# Mutating a nanobody against a Brevibacillus XkdX family protein

The target is an XkdX family protein from Brevibacillus, possibly a single domain of it. The site consists of helical surface and adjoining loops.

Target sequence: MAQTFKPYMVSFYSNAVYLNGSRQLPELDPVYQQPVMQFAADNYTESLIDNSLMQGWITQEEYNATMEKRTNV

Starting nanobody (VHH): QVQLVESGGGLVQAGGSLRLSCAASGATFSLVVMTWFRQAPGKEREFVAAVILSKGHTTYLPSVKGRFTISRDNAKNTVYLQMSSLKPEDTAVYYCGGLDSGSPSGERNRRYWGQGTQVTVSS

Folding the sequences together gives this model.
Amino acid sequence: MAQTFKPYMVSFYSNAVYLNGSRQLPELDPVYQQPVMQFAADNYTESLIDNSLMQGWITQEEYNATMEKRTNV
Amino acid sequence: QVQLVESGGGLVQAGGSLRLSCAASGATFSLVVMTWFRQAPGKEREFVAAVILSKGHTTYLPSVKGRFTISRDNAKNTVYLQMSSLKPEDTAVYYCGGLDSGSPSGERNRRYWGQGTQVTVSS
């Protein structure tokens, strides 16, 4: 339900997954998984997202899904 | 399974160059990242360089950027670390690592390590 989704938690989780690896995407409540990937796509440089794959914090499939969301013009 | 074998280490004078090789064999199609780490005696293992195999994107430890270059020969399933302007502080065992994100056992991002190759830089 909407009361379990907190928009400000999206950036917290995105930092934990992509910037320091303290959490993994499957550990998040499913309601956050797509928003967290979208936040990373919108707000991080490609080299930061590259690093998250290089560190093994995300999988190749998660990396590809995140990079697909970076179709901003 | 993936096996990684490093070679090319040795003794070199400061200012010199070496090229390390890491040959991958086995089920190499599922490798997504190749990495070099190093470990000096009594110190923690230190990241040196990595390459994302699908895109060729690279990253480097700041202290080696401009001196070391990671590259891949796709035909040989081999990754290289070209080291130049070597300094005594670069002395370490250099390890090749491989990241596999396609493990059928259900593990996320399985890592493989080679046995290491010694690099010694004398003054």

Residues are numbered sequentially along each chain, without an antibody numbering scheme. All structures and effects on binding are computational predictions, not measurements.

The nanobody's first two binding loops, CDR1 and CDR2, cover the target's hydrophobic L53 and M54 and the nearby E46, D50, Q60 and Y63. CDR3 reaches the target loop around G56 and extends to Q24 and E62. Each mutation is made in the best design so far, called the parent, and compared with it.

## Trial 1: V32→E

In CDR1, V32 rests against target Q60. With glutamate here, the modelled interface deteriorates. No reliable pose emerges, but a charge may be a poor substitute for a small nonpolar contact.

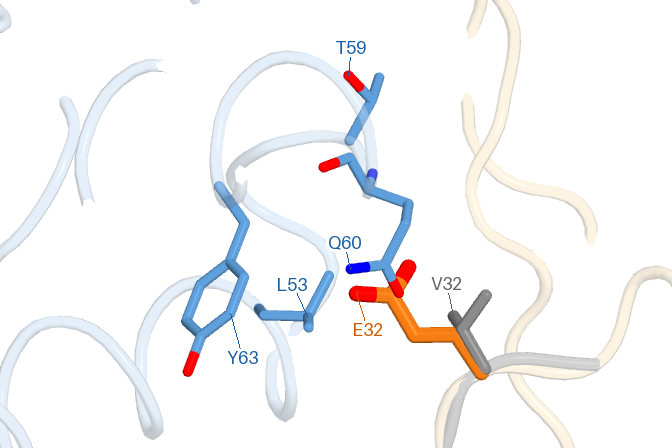
V32→E overlaid on the parent's pose, with the old side chain gray, the new one orange, and target L53, T59, Q60 and Y63 blue. Dashes in these pictures mark polar contacts in a single prediction; the description keeps to bonds found in a majority of the models.

## Trial 2: I52→K

I52 of CDR2 lies among target D50, L53, M54 and Y63. The lysine variant is predicted to bind far more weakly and cannot be placed with confidence. Burying a charge among mostly hydrophobic neighbors probably costs more than pairing with D50 could repay.

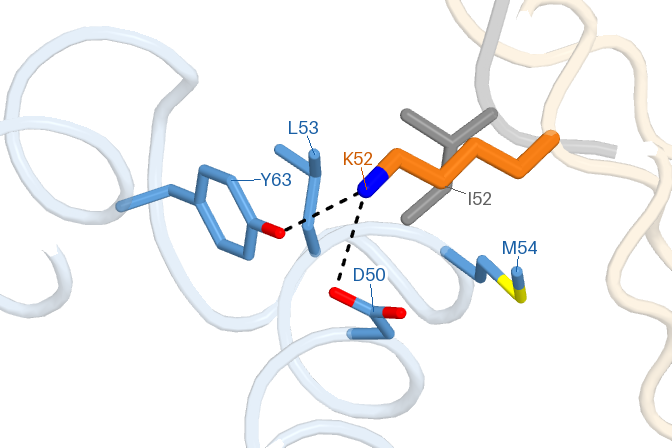
I52→K with target D50, L53, M54 and Y63.

## Trial 3: V32→N

Neutral asparagine now replaces the CDR1 valine that touches target Q60. The predicted effect is negative, and the pose is uncertain. Since both polar replacements fall short, the loss of valine's nonpolar surface is a likelier cause than charge alone.

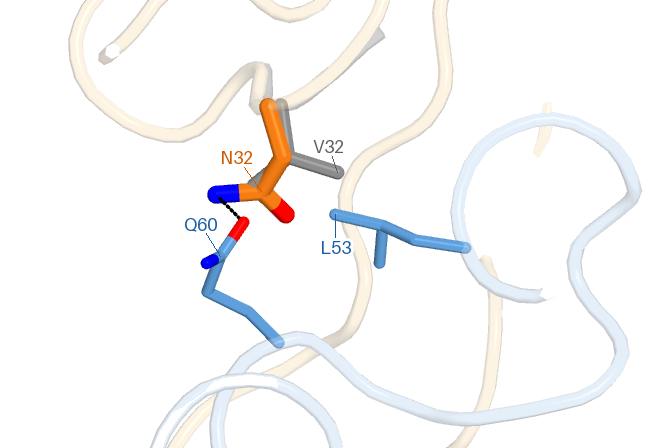
V32→N beside target L53 and Q60.

## Trial 4: A50→I

The methyl group of A50, in CDR2, meets target M54. Enlarging it to isoleucine is computed to be strongly unfavorable. There is no dependable pose to inspect, though crowding against the methionine is plausible.

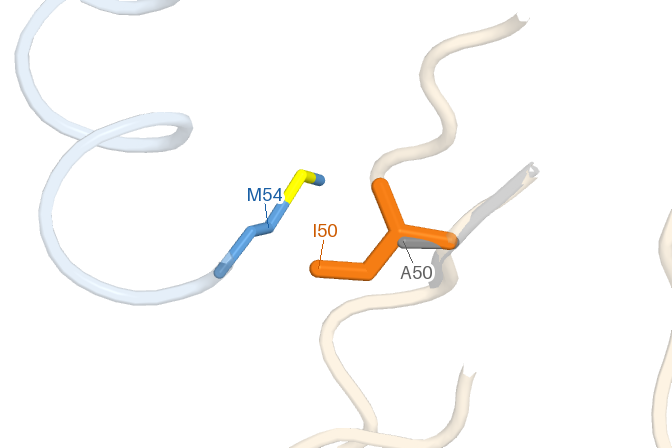
A50→I superimposed on the parent's pose, next to target M54.

## Trial 5: V33→K

CDR1 residue V33 contacts both L53 and M54 of the target. Lysine is predicted to be severely damaging, leaving the binding geometry unresolved. A long, charged chain probably fits neither the space nor the chemistry of this patch.

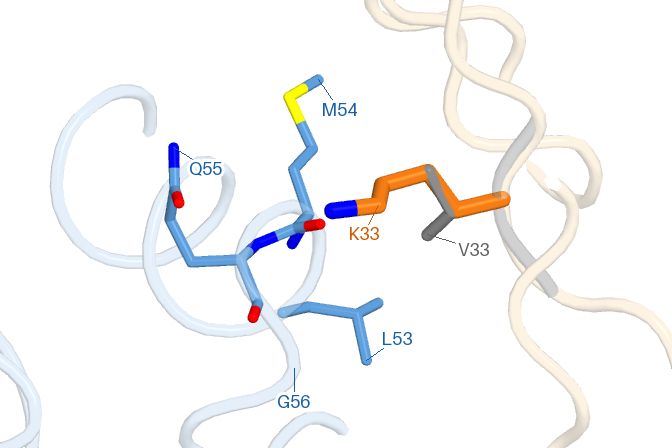
V33→K laid onto the parent's pose, with target L53, M54, Q55 and G56.

## Trial 6: T59→G

The nanobody's T59, in CDR2, leans on target M54, and glycine removes its side chain altogether. The modelled interface improves, and this variant becomes the parent. G59 only grazes M54, so added contact does not explain the gain. Extra room or backbone freedom may let the loop settle better.

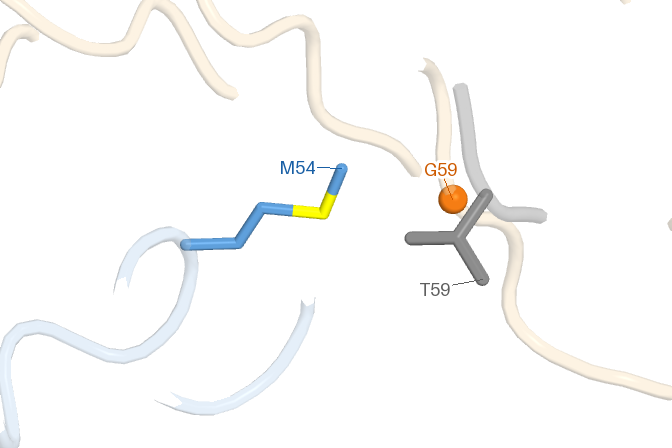
Nanobody T59→G beside target M54.

## Trial 7: H57→R

H57 in CDR2 sits against target E46 and D50 and hydrogen-bonds to the latter. With arginine, the nanobody is predicted to bind more weakly. R57 forms a salt bridge with D50 and reaches target M54, but leaves E46, while nanobody K55 loses contact with target Y63. The new charge pair apparently does not offset these losses.

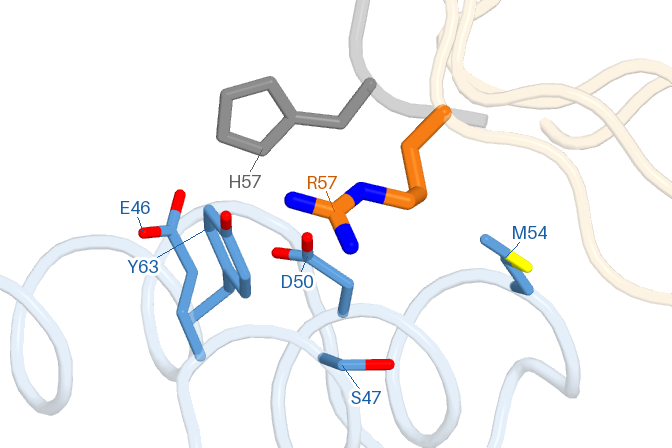
H57→R among target E46, D50, M54 and Y63.

## Trial 8: I52→Y

Tyrosine replaces the CDR2 isoleucine nestled among target D50, L53, M54 and Y63. The modelled interface deteriorates sharply, with no trustworthy placement. Taken with the lysine result, this suggests a space suited to a compact aliphatic group.

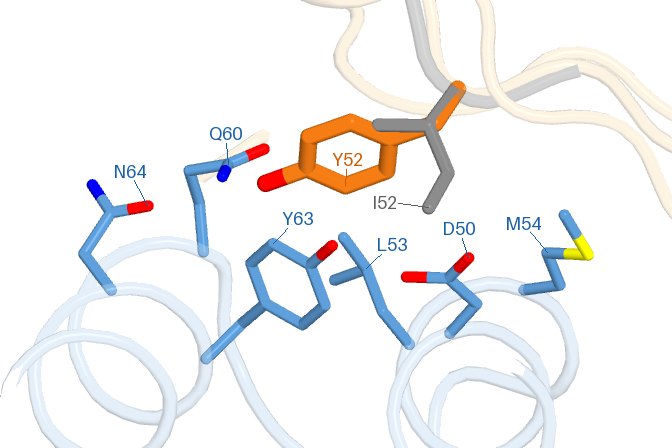
I52→Y overlaid on the parent's pose, amid target D50, L53, M54 and Y63.

## Trial 9: G59→E

The parent's G59, which scarcely reaches target M54, becomes glutamate. The predicted effect is strongly negative. Although the pose is undetermined, bulk and charge beside the methionine may be responsible, consistent with glycine's advantage over threonine.

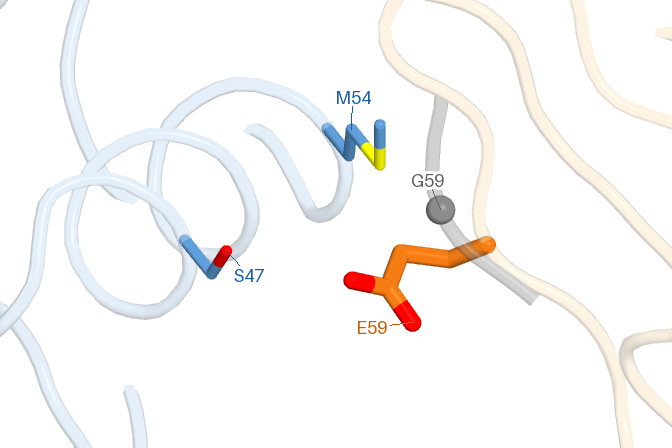
G59→E near target S47 and M54.

## Trial 10: V33→I

Isoleucine adds just one methylene group to V33, which touches target L53 and M54. The mutation is computed to be highly unfavorable and yields no convincing pose. Because isoleucine keeps the hydrophobic character, a tight size limit is the simplest inference covering both it and lysine.

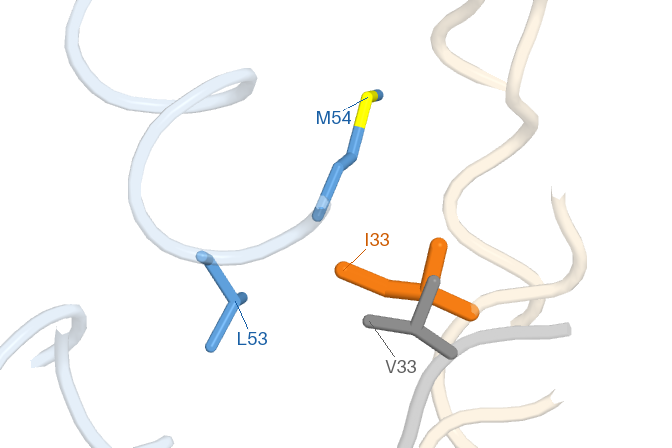
V33→I against target L53 and M54.

## Trial 11: L99→E

In CDR3, L99 lies over target G56. The glutamate variant is predicted to bind much more weakly, and its placement is unclear. A glycine offers mostly backbone, so a carboxylate here would probably shed water without finding a compensating charge.

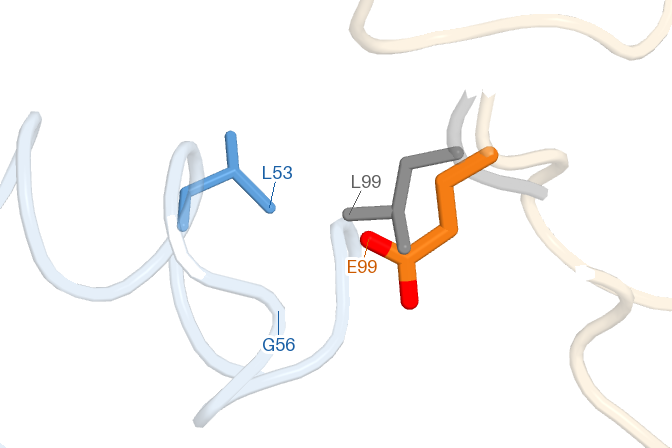
L99→E superimposed on the parent's pose, with target L53 and G56.

## Trial 12: N109→Q

N109 of CDR3 hydrogen-bonds to the target backbone at G56 and I58. Lengthening it to glutamine is predicted to be damaging. Q109 keeps the I58 bond and touches target T59, but loses the G56 bond. Nanobody L99 also parts from G56, and S101 loses the parent's hydrogen bond to the target's Q60 backbone. The longer amide seems to displace its neighbors.

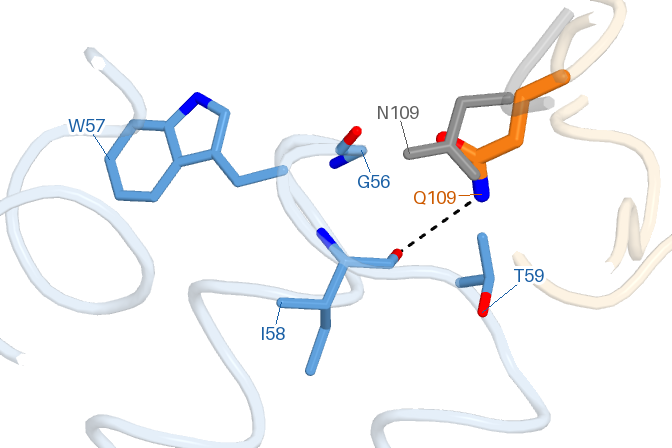
N109→Q alongside target G56, W57, I58 and T59.

## Trial 13: S101→T

Threonine adds a methyl group to CDR3's S101, which bonds to the backbone of target Q60. The mutation is predicted to be tolerated, with essentially no change, so the parent keeps serine. T101 preserves that bond and touches target T59, while nanobody N109 loses its bond to target I58. Gain and loss may cancel.

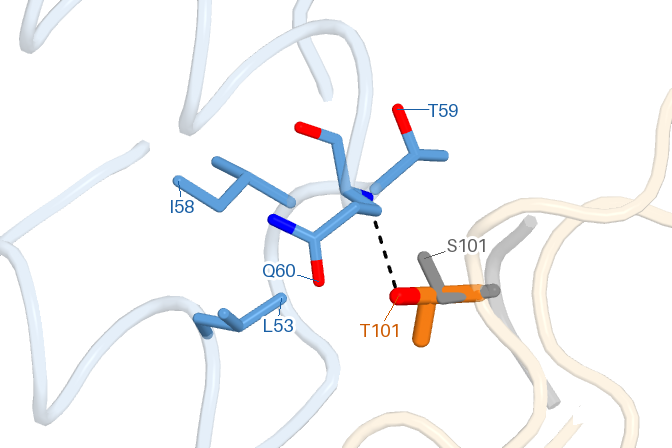
S101→T with target I58, T59 and Q60.

## Trial 14: S101→Y

The same serine, bonded to target Q60, now becomes tyrosine. The modelled interface deteriorates. Y101 lies against target Q60 and E61 and hydrogen-bonds to E61, but the backbone bond disappears. Its hydroxyl probably projects too far to do the job of serine's or threonine's.

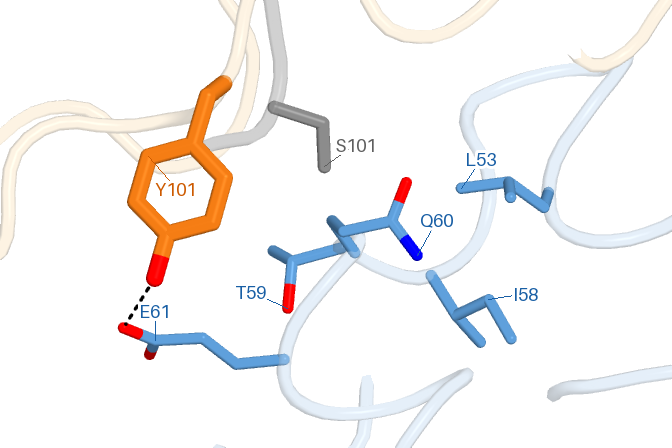
S101→Y near target T59, Q60 and E61.

## Trial 15: H57→Y

Tyrosine takes the place of the CDR2 histidine that contacts target E46 and bonds to D50. The computed effect is very unfavorable, and no pose is well supported. As arginine also fares poorly, histidine's smaller size and bonding geometry may both matter.

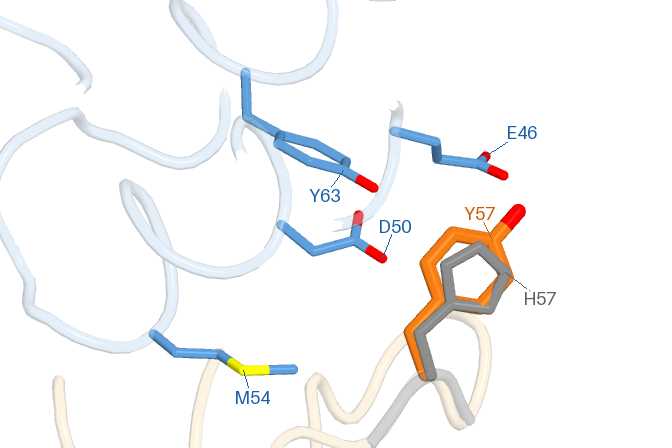
H57→Y laid onto the parent's pose, with target E46, D50, M54 and Y63.

## Trial 16: K55→N

K55 of CDR2 rests on target Y63. Asparagine is predicted to be advantageous, and it joins G59 in the new parent. N55 hydrogen-bonds to Y63, suggesting that a short polar group suits this tyrosine better than a long, flexible chain.

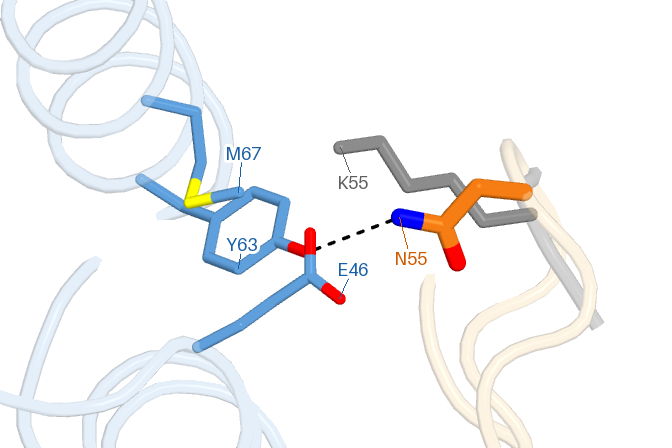
K55→N beside target E46, Y63 and M67.

## Trial 17: T58→V

T58 in CDR2 makes only glancing contact with target M54, and valine swaps its hydroxyl for a methyl. Predicted binding is about the same, and the mutation is not carried forward. V58 is just as peripheral, which probably explains the indifference.

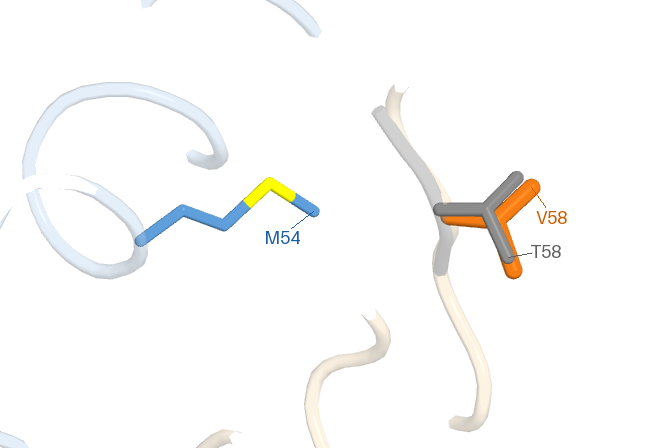
T58→V near target M54.

## Trial 18: N55→L

Similarly sized leucine replaces N55, the hydrogen-bond partner of target Y63. The predicted effect is negative, so asparagine stays. L55 touches Y63 but cannot hydrogen-bond through its side chain. As with lysine, packing alone appears to be worth less.

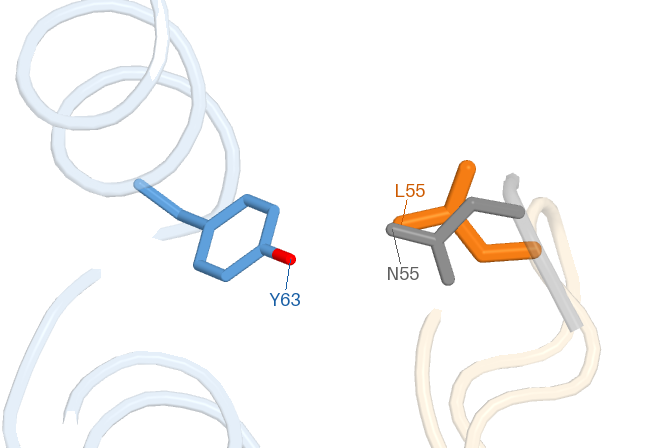
N55→L against target Y63.

## What the target wants from a binder

The best design carries T59→G and K55→N. It is predicted to bind much more tightly than the starting nanobody, with moderate confidence in the modelled interface.

Final sequence: QVQLVESGGGLVQAGGSLRLSCAASGATFSLVVMTWFRQAPGKEREFVAAVILSNGHTGYLPSVKGRFTISRDNAKNTVYLQMSSLKPEDTAVYYCGGLDSGSPSGERNRRYWGQGTQVTVSS

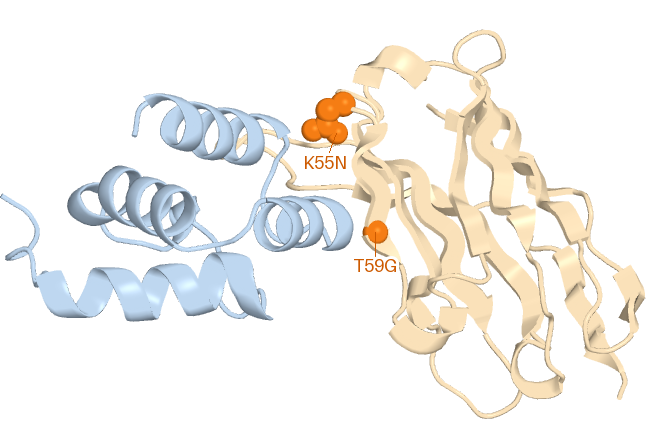
The final complex, with the target pale blue, the nanobody pale orange, and the changes T59→G and K55→N as orange spheres.

Around target L53 and M54, the predictions favor compact nonpolar residues: the nanobody's V33, A50 and I52, with V32 beside them on target Q60. Glycine is preferred at nanobody position 59, perhaps because it leaves room. At the edge of this patch, they favor modestly sized hydrogen-bonding groups, H57 for target D50 and N55 for target Y63.

In CDR3, the favored residues are nonpolar L99 over target G56, N109 for bonding to the loop backbone, and serine or threonine at 101, although the S101 bond is not evident in the final model. Nanobody R108 pairs with target E62, and R111 bonds to the target's M54 backbone, but neither was varied, so their importance is untested.

The predictions argue against placing charge on the nonpolar contacts, enlarging closely fitted side chains by even one carbon, or adding a new interaction at the expense of existing ones.